Side-chain changes in an antibody Fv directed at a Cloacibacillus phage tail protein

The surface that the antibody covers on this phage tail protein from Cloacibacillus consists mostly of loops, with a short helix and a few strand residues. One part is a hydrophobic patch, where leucine, valine and tyrosine lead into the helix. Beside it lie stretches rich in glycine, alanine and small polar residues.

Target sequence: MSYGTLRLPGGGQQVVSGEIGEYVYLAHDTVPVHCLACNGAAVSRLVYAKLFAKIGTRYGTGDGATTFNLPDARGVVSRGVDNGRGLDPDRVLGSYQEDAIRNITGKIEFRPSDSEIDCIFGEASDVFLGNKGTGVGQAGSGYKVVGLSKMTDKVTFDASRVVPIAEENRMKNLAVFVCIVYE

Starting Fv: VH: EVQLVESGGGVVQPGRSLRLSCAASGFTFSKSEMHWVRQAPGKGLEWVAVINHDGILKYYADSVKGRFTISRDNSKSTLYLQMNNLRAEDTAVYYCARFGSENIGGSGEPLPFEQYWGQGTLVTVSS VL: QSVLTQPPSVSAAPGQKVTISCSGSSSNSKYFPASWYQQLPGTAPKLLIYDNTKRPSGIPDRFSGSKSGTSATLGITGLQTGDEADYYCGTIDIDLRAVVFGGGTKLTVL

Modelled complex:
């Protein structure tokens, strides 16, 4: 990346760097000269005409006439557009993608029997929590039913027992301030 | 009701200065992109200048660059045009106009498109 | 540098249709949509069409706009004597950071 500074009348300086439409990732929270914060704002097509020529209405049409939307990079990560590699097929530049996980499937089966069985959920571990149920045994012709009060009669799946949880999936990350070059 | 009222026009000699004002009401001035557009008598429209919502970015037509300065006072909802070194070809009706709104600190909701023009103020530059 | 060329005048009888052309140079008029303005005598311009084809609220559908390449067209059907005015096209010139207007077209309704 090539860049420089220009000295302005009155002793100020202007940083001349980056390509129009380039993202800038900052460790501080001051919007650099010639940049805008990527917060989805509608900004002027005339005032920011060079940026508009590069990105158009890809991130939104603004008011449909005099403005267009900036990208909104707050709280999201960037991912290289797929361009035929197949890791993210048909992905359109600038499109938004919600978080996701790979499917987790499983089956819990037990064999009802008129013979002795171990409690299916006598102990549970890791993400599964075994709870003692009511253990209700019928006393009708069922005086054969004993010890049900000691059996686990439900299992709870709870990922928080083994992994950290949050309102959404995320990696370890550092927050950066994301801007876009308009000039 | 939206109003844009220009004032400060008049007759001046070449080389002199004049300051136009545009009082705005009925919309959120501090979020508005404001323009000056002029029209010489019997001629077409000519764009003069634009100023963004907070007054930091300003652009001018080549015909006035270096002589005119656009500015705004958001606390008074007023747009200004300082015209220095006036020439006969600057003789025109000067309109202030609101072309659109910016939401730089915005929520991402689309702003409604609304365009408003003032009635104009006549500037005559003659000796 | 964009120059927007309009015919200096057009005329038609009441009830007829008229079109007004607006031709841009090759500069950057193809990047930005066209707008159209009506100016009645002694008044400020009034927006008729924006984004090539859209009408603001209150503009009758007998006014229409289109754009092909660097050329835009305003169509007016069902002409009325009150349509007699000057009409301007406008767009943005990216290199100048400027709004550019056409020279205007005087519409006469006989």
């Amino acid at each position: 990346m090539s860049y420089g500074t220009l000295r302005l009348p009155g002793g100020g300086q202007q940083v001349v760097s980056g390509e129009i439409g380039e993202y800038v990732y900052l460790a501080h929270d001051t919007v650099p000269v010639h940049c805008l914060a990527c917060n989805g704002a509608a900004v002027s097509r005339l005032v920011y005409a060079k940026l508009f020529a590069k990105i158009g209405t890809r991130y939104g049409t603004g008011d449909g006439a005099t403005t267009f939307n900036l990208p909104d990079a707050r709280g999201v990560v960037s991912r290289g557009v797929d361009n035929g590699r197949g890791l993210d097929p048909d992905r359109v530049l600038g499109s938004y993608q919600e978080d996701a996980i790979r499917n987790i499937t499983g089956k819990i089966e037990f064999r009802p029997s008129d013979s002795e069985i171990d409690c299916i959920f006598g102990e549970a571990s890791d993400v599964f929590l075994g709870n003692k149920g009511t253990g209700v045994g019928q006393a009708g012709s069922g005086y054969k039913v004993v010890g049900l009060s000691k059996m686990t009669d439900k299992v709870t799946f709870d990922a928080s027992r083994v992994v950290p949880i949050a309102e959404e999936n995320r990696m370890k990350n550092l927050a950066v301030f994301v801007c876009i070059v308009y000039e | 009701e939206v109003q844009l009222v220009e004032s400060g026009g008049g007759v001046v000699q070449p080389g002199r200065s004049l300051r136009l004002s545009c009082a705005a009401s009925g919309f959120t001035f501090s979020k508005s992109e404001m323009h000056w557009v002029r029209q010489a008598p019997g001629k077409g429209l000519e764009w003069v200048a634009v100023i963004n919502h907070d007054g930091i970015l300003k652009y001018y037509a080549d015909s006035v660059k270096g002589r005119f300065t656009i500015s705004r006072d958001n606390s008074k909802s007023t747009l200004y045009l300082q015209m220095n070194n006036l020439r006969a070809e600057d003789t025109a009706v000067y309109y202030c106009a609101r072309f659109g709104s910016e939401n730089i600190g915005g929520s991402g909701e689309p702003l409604p498109f609304e365009q408003y023009w003032g009635q104009g103020t006549l500037v005559t530059v003659s000796s | 540098q964009s120059v927007l060329t309009q015919p200096p005048s057009v005329s038609a009888a009441p009830g007829q249709k008229v079109t007004i052309s607006c031709s841009g140079s090759s500069s950057n008029s193809k990047y930005f949509p066209a707008s159209w303005y009506q100016q009645l005598p002694g008044t400020a311009p009034k927006l008729l069409i924006y984004d090539n084809t859209k009408r603001p609220s209150g503009i009758p559908d007998r006014f229409s706009g289109s754009k092909s390449g660097t050329s835009a067209t305003l169509g007016i059907t069902g002409l009325q004597t009150g349509d007699e005015a000057d009409y301007y096209c406008g767009t943005i010139d990216i290199d100048l950071r400027a709004v550019v207007f056409g020279g205007g077209t005087k519409l006469t309704v006989l």

Heavy- and light-chain residues carry the prefixes H: and L:, and target residues carry none. Numbering runs sequentially along each chain and follows no antibody scheme. All structures and effects on binding come from a structure prediction model, so they are plausible estimates and not measurements.

In the starting design, H:Trp47, H:Val50, H:Leu57 and H:Tyr59 cover the patch formed by Leu46, Val47 and Tyr48. CDR-H3 reaches Asn39, Ala42 and the loop around Asp63, while the light chain meets that loop and the helix. Each variant is made from the working design, the best one so far, and is compared with it.

1. The first variant combines H:Y59E and H:P112Y. H:Tyr59 in CDR-H2 rests on Val47, whereas H:Pro112 in CDR-H3 has no steady contact with the target. The calculation strongly disfavors the pair, and the antibody can no longer be placed with confidence. A charge beside Val47 or the loss of a loop-shaping proline could be responsible, but this variant cannot separate the two.

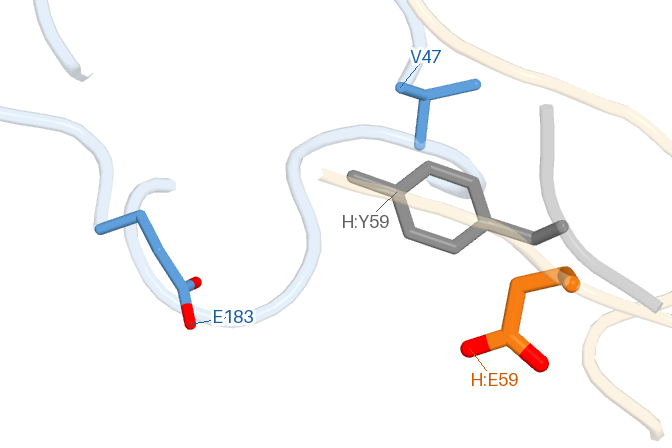
The H:Y59E change with Val47 and Glu183, showing the old side chain in gray, the new one in orange and target residues in blue. The close-ups each come from a single predicted structure, whose polar contacts are dashed; some don't hold up in repeat predictions, and the text doesn't count them.

2. H:E102D shortens an acidic CDR-H3 residue that only grazes Ala42, Val43, Ser44 and Tyr48. The calculation is essentially indifferent, and the change is not kept. The aspartate still brushes Ala42 and Ser44, which suggests that the extra reach of glutamate contributes little.

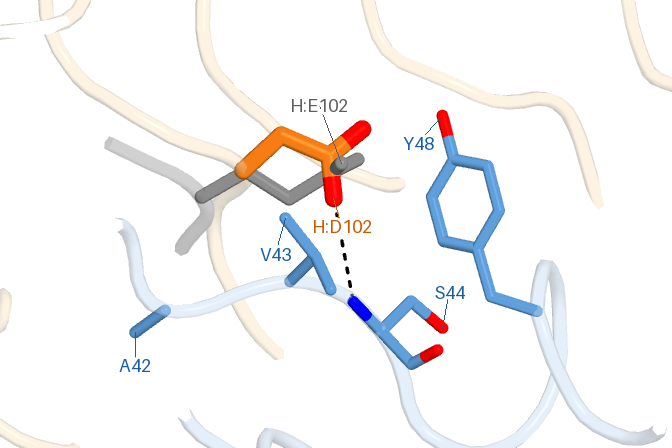
The H:E102D change with Ala42, Val43, Ser44 and Tyr48.

3. H:Y59D replaces the tyrosine lying against Val47, this time with no accompanying change. The variant is strongly disfavored, and no reliable binding arrangement emerges. Both variants with an acid here thus fare alike, probably because a carboxylate cannot replace an aromatic ring against valine, and perhaps because Glu183 nearby carries the same charge.

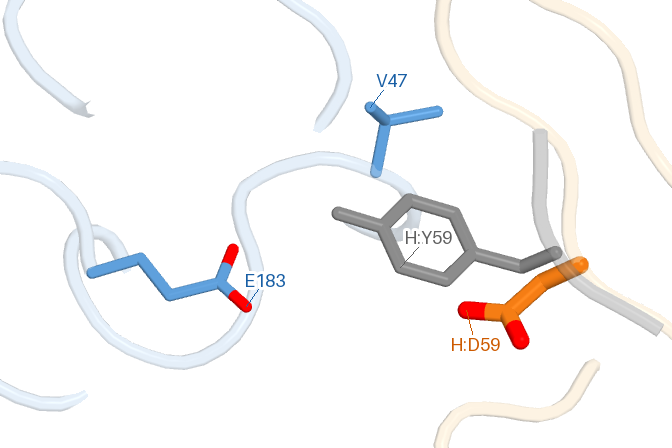
The H:Y59D change with Val47 and Glu183.

4. L:A98L enlarges a CDR-L3 residue at the edge of contact with Leu46. The calculation disfavors it. Leucine makes no firmer contact with Leu46; elsewhere, H:Glu33 gains contact with Val47 and the H:Ser101 backbone bonds to Asp63, while H:Phe113 leaves Thr66. The added bulk appears to shift the interface without finding useful packing of its own.

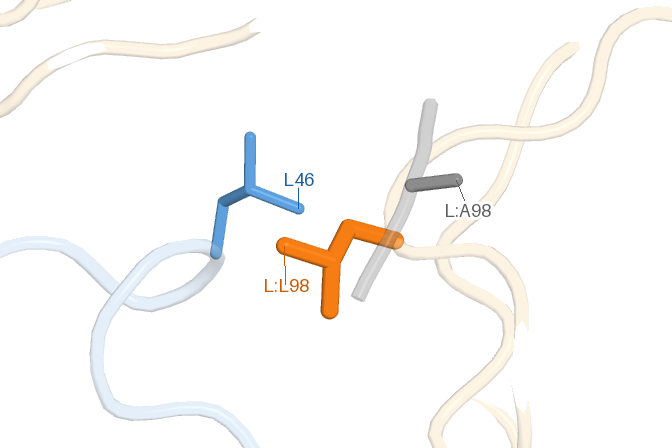
The L:A98L change with Leu46.

5. H:I104E and H:F113L alter CDR-H3 together. H:Ile104 hydrogen-bonds to Asn39 through its backbone, and H:Phe113 lies across Asp63, Ala65 and Thr66. The pair is favored and becomes the working design. H:Glu104 keeps the bond to Asn39, and H:Leu113 retains Asp63 and Ala65. New hydrogen bonds join the H:Ser101 backbone to Asp63 and Thr67, and the H:Gly106 backbone to that of Asn39. The loop seems to settle more closely on the target, although neither change can be credited alone.

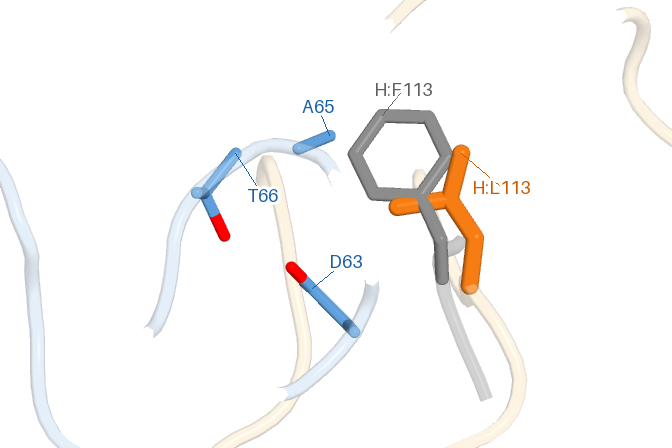
The H:F113L change with Asp63, Ala65 and Thr66.

6. H:S101V puts a branched side chain on the residue whose backbone now bonds to Asp63 and Thr67. It is strongly disfavored. Valine only skims Ala42 and Thr67, and both bonds disappear. H:Glu104 also loses its bond to Asn39, and H:Leu111 its hold on Ala42 and Gly62, although H:Glu102 gains Val43. Branching so near the main chain probably disturbs the seating of much of the loop.

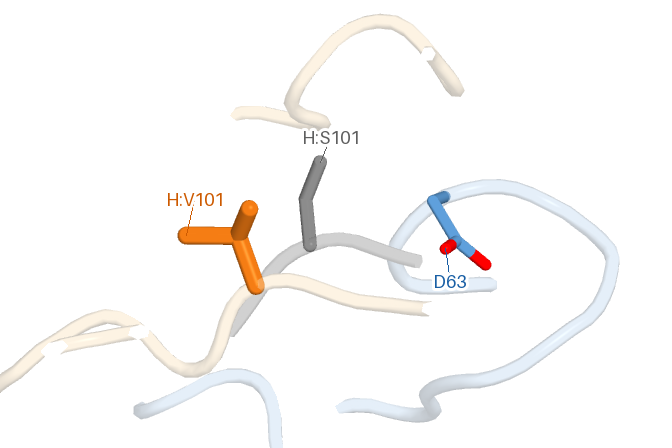
The H:S101V change with Asp63.

7. L:I92D introduces an acid in CDR-L3, where isoleucine sits against Leu46. The calculation disfavors the change. Aspartate gives up that packing and makes only marginal contact with Arg45, Ala65 and Thr66. No salt bridge to Arg45 forms, so a hydrophobic contact is apparently lost without compensation.

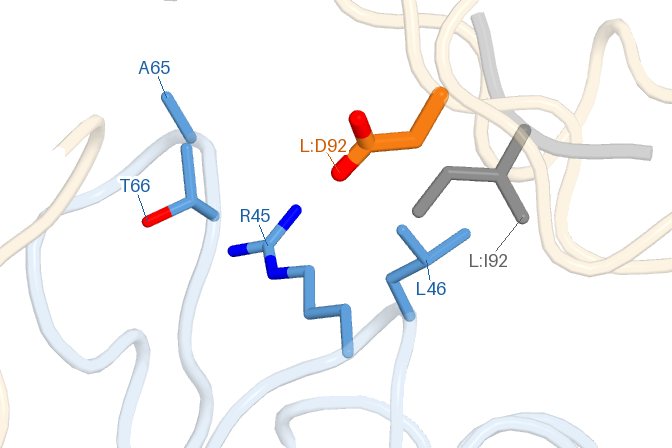
The L:I92D change with Arg45, Leu46, Ala65 and Thr66.

8. H:L111I moves the branch point of a CDR-H3 residue that contacts Ala42, Gly62 and Asp63 and shares a backbone hydrogen bond with Gly62. This variant is favored and is carried forward as the working design. Isoleucine preserves the bond and the contacts with Gly62 and Asp63 but drops Ala42. The contacts do not explain the gain; the more restricted side chain may help hold the loop in shape.

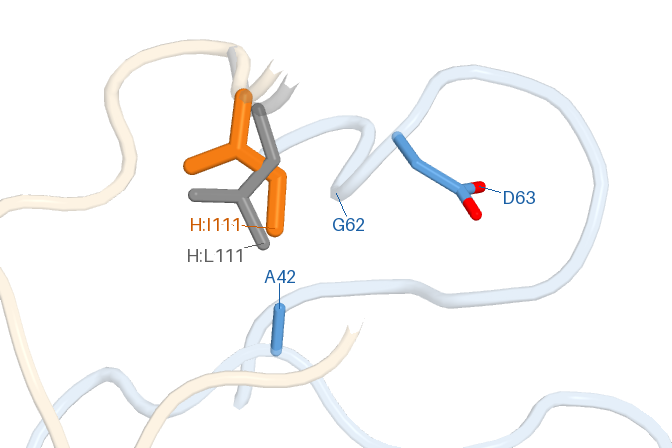
The H:L111I change with Ala42, Gly62 and Asp63.

9. H:K31R exchanges one basic residue for another at a CDR-H1 position with no persistent target contact. It is neither favored nor disfavored, and lysine stays. Arginine finds no stable partner either, as expected of a conservative change outside the interface.

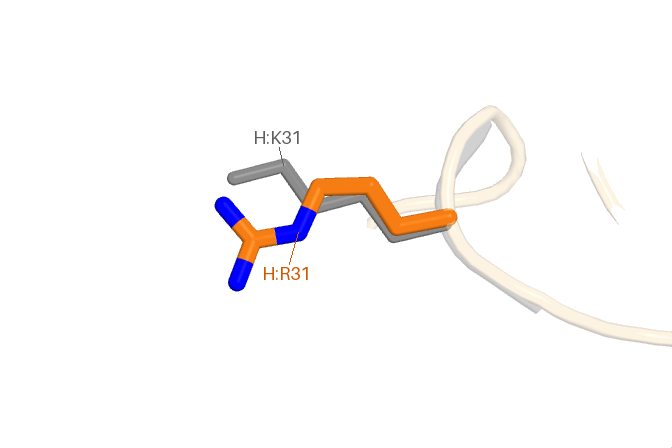
The H:K31R change, with no target residue near enough to be drawn.

10. H:L57P is combined with H:S101A. H:Leu57 in CDR-H2 covers Val47 and Tyr48, and the H:Ser101 backbone bonds to Asp63 and Thr67. The calculation strongly disfavors the combination. Proline keeps only Val47, and alanine loses both bonds, merely brushing Ala42 and Thr67. H:Asn52 gains a hydrogen bond to Tyr48, while L:Arg97 loses one to the Val47 backbone. Either change could account for the outcome. Still, the bonds at H:101 vanish with alanine as well as valine, hinting that the serine hydroxyl helps position the backbone and that small size is insufficient.

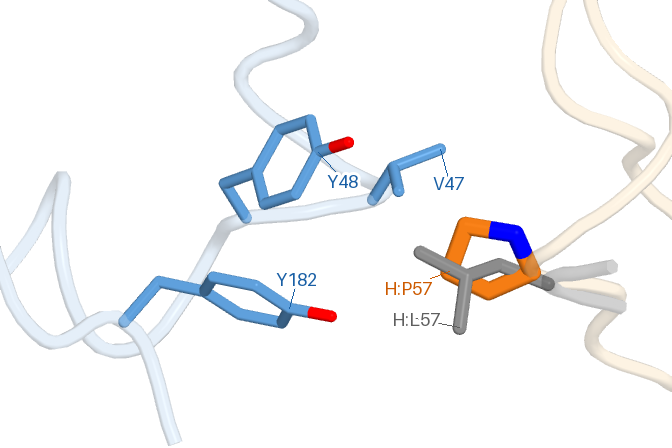
The H:L57P change with Val47, Tyr48 and Tyr182.

11. L:Y50R replaces a framework tyrosine that leans on Ala65. The variant is strongly disfavored. Arginine reaches Asp63 and forms a salt bridge, and H:Ile111 gains contact with Ala42. However, H:Ser101 loses its bonds to Asp63 and Thr67, and H:Ile111 its bond to Gly62. Arginine probably competes with CDR-H3 for the same target loop, so an attractive charge pair costs more than it supplies.

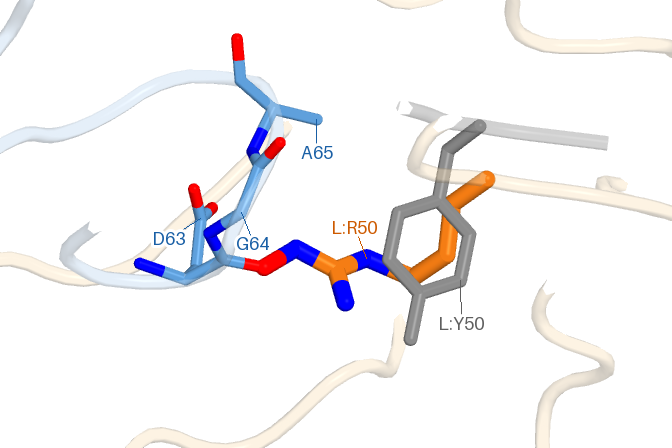
The L:Y50R change with Asp63, Gly64 and Ala65.

12. H:G106A adds a methyl group to the CDR-H3 glycine whose backbone pairs with that of Asn39. The calculation disfavors this addition. Alanine keeps only a faint contact with Asn39, and H:Glu104 loses its bond to that residue too. The loop may need a backbone conformation or a close approach that glycine allows most easily.

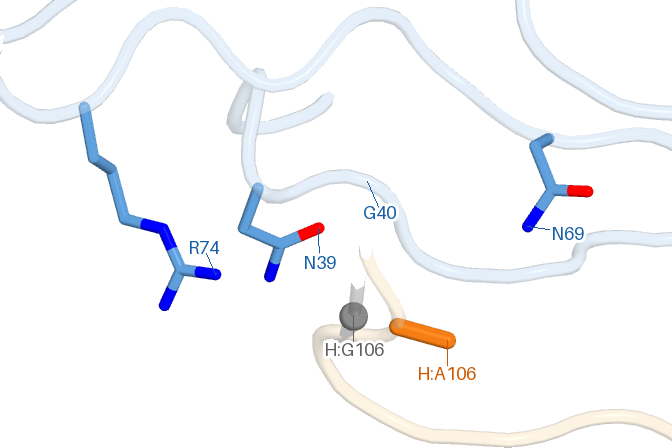
The H:G106A change with Asn39, Gly40, Asn69 and Arg74.

13. H:G106R places a long, charged side chain on the same glycine bonded to Asn39. It is likewise disfavored. Arginine scarcely meets Gly40 and Asn69, and the same bonds to Asn39 are lost. That such different side chains have similar effects points to the removal of glycine as the likely cause.

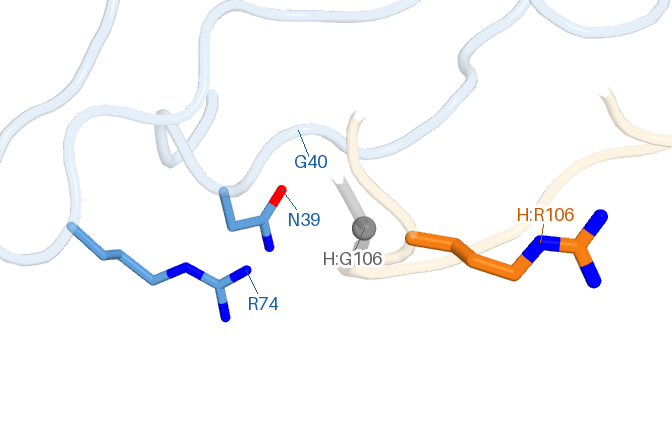
The H:G106R change with Asn39, Gly40 and Arg74.

14. H:G105A is paired with L:I94V. H:Gly105 lightly touches Asn39, Gly40 and Ala41, while L:Ile94 in CDR-L3 lies on the helix at Ala49, Phe52 and Ala53. The calculation shows no clear preference, and the working design stands. Alanine now packs against Asn39, whereas valine keeps Ala49 and Phe52 but loses Ala53. Both changes may be harmless, or a gain may offset a loss.

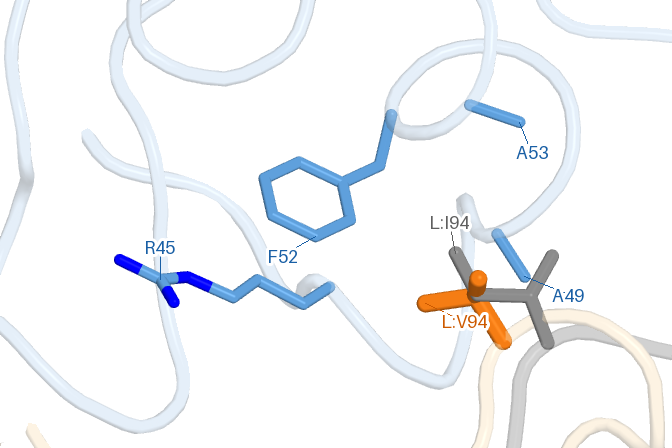
The L:I94V change with Arg45, Ala49, Phe52 and Ala53.

15. H:L57F substitutes an aromatic ring for the leucine over Val47 and Tyr48. This change is disfavored by the calculation. Phenylalanine retains Val47 but trades Tyr48 for Tyr182. Meanwhile H:Trp47 and L:Arg97 lose their packing against Leu46, and H:Tyr59 its packing against Val47. The larger side chain seems to lift its neighbors off the hydrophobic patch.

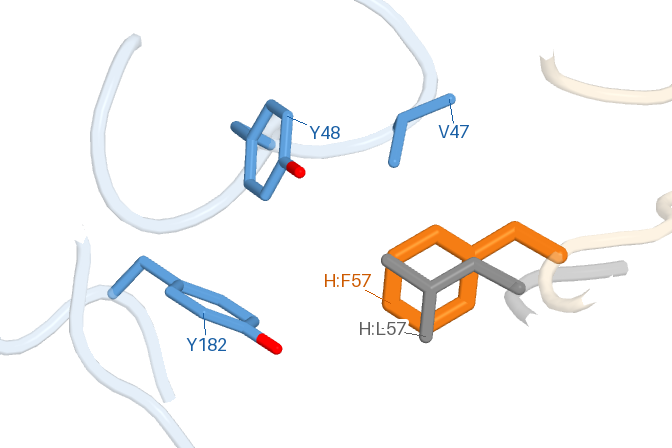
The H:L57F change with Val47, Tyr48 and Tyr182.

16. L:D51Y replaces the CDR-L2 aspartate that sits against Gly64. The calculation disfavors the variant. Tyrosine makes only glancing contact with Arg45 and Gly64; L:Phe32 gains Arg45, and L:Ile94 loses Ala53. The ring is probably too bulky to lie against this loop as the short aspartate does.

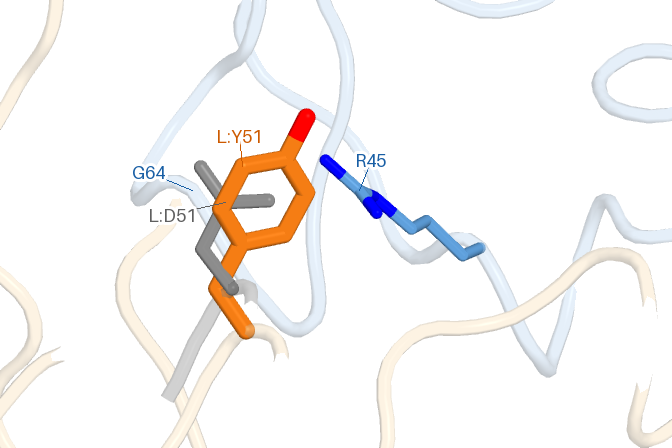
The L:D51Y change with Arg45 and Gly64.

The best design overall is variant 8, which carries H:I104E, H:L111I and H:F113L, all in CDR-H3. The calculation strongly favors it over the starting design, and its interface is predicted with moderate confidence.

Final Fv: VH: EVQLVESGGGVVQPGRSLRLSCAASGFTFSKSEMHWVRQAPGKGLEWVAVINHDGILKYYADSVKGRFTISRDNSKSTLYLQMNNLRAEDTAVYYCARFGSENEGGSGEPIPLEQYWGQGTLVTVSS VL: QSVLTQPPSVSAAPGQKVTISCSGSSSNSKYFPASWYQQLPGTAPKLLIYDNTKRPSGIPDRFSGSKSGTSATLGITGLQTGDEADYYCGTIDIDLRAVVFGGGTKLTVL

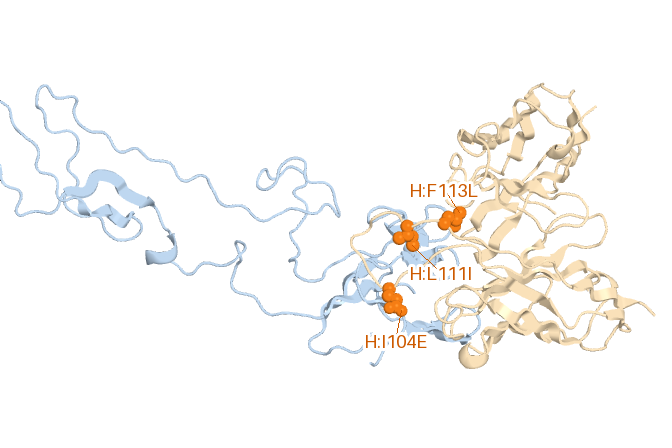
The final complex, with the target in pale blue, the antibody in pale orange and the side chains that differ from the start as orange spheres.

The predictions favor a binder that covers Leu46, Val47 and Tyr48 with closely fitted, largely nonpolar side chains. These include tyrosine at H:59, leucine at H:57 and isoleucine at L:92, supported by H:Trp47 and H:Val50. The aromatic L:Phe32 and an aliphatic residue at L:94 extend this cover to the helix.

At Asn39, Ala42, Gly62, Asp63 and Thr67, predicted binding rests largely on hydrogen bonds from the CDR-H3 backbone, so side chains there seem to matter chiefly through the shape they give the loop. The favored loop retains H:Asn103 against Ala42 and has serine at H:101, glycine at H:106 and isoleucine at H:111, with glutamate at H:104 and leucine at H:113 supported only as a pair. Conservative changes at H:31 and H:102 make little difference.

The predictions argue against acids at H:59 or L:92, added bulk at H:57, L:51 or L:98, and replacement of H:Ser101 or H:Gly106. They also prefer tyrosine to arginine at L:50, where a new salt bridge comes at the expense of the backbone hydrogen bonds that appear to seat CDR-H3 on the target.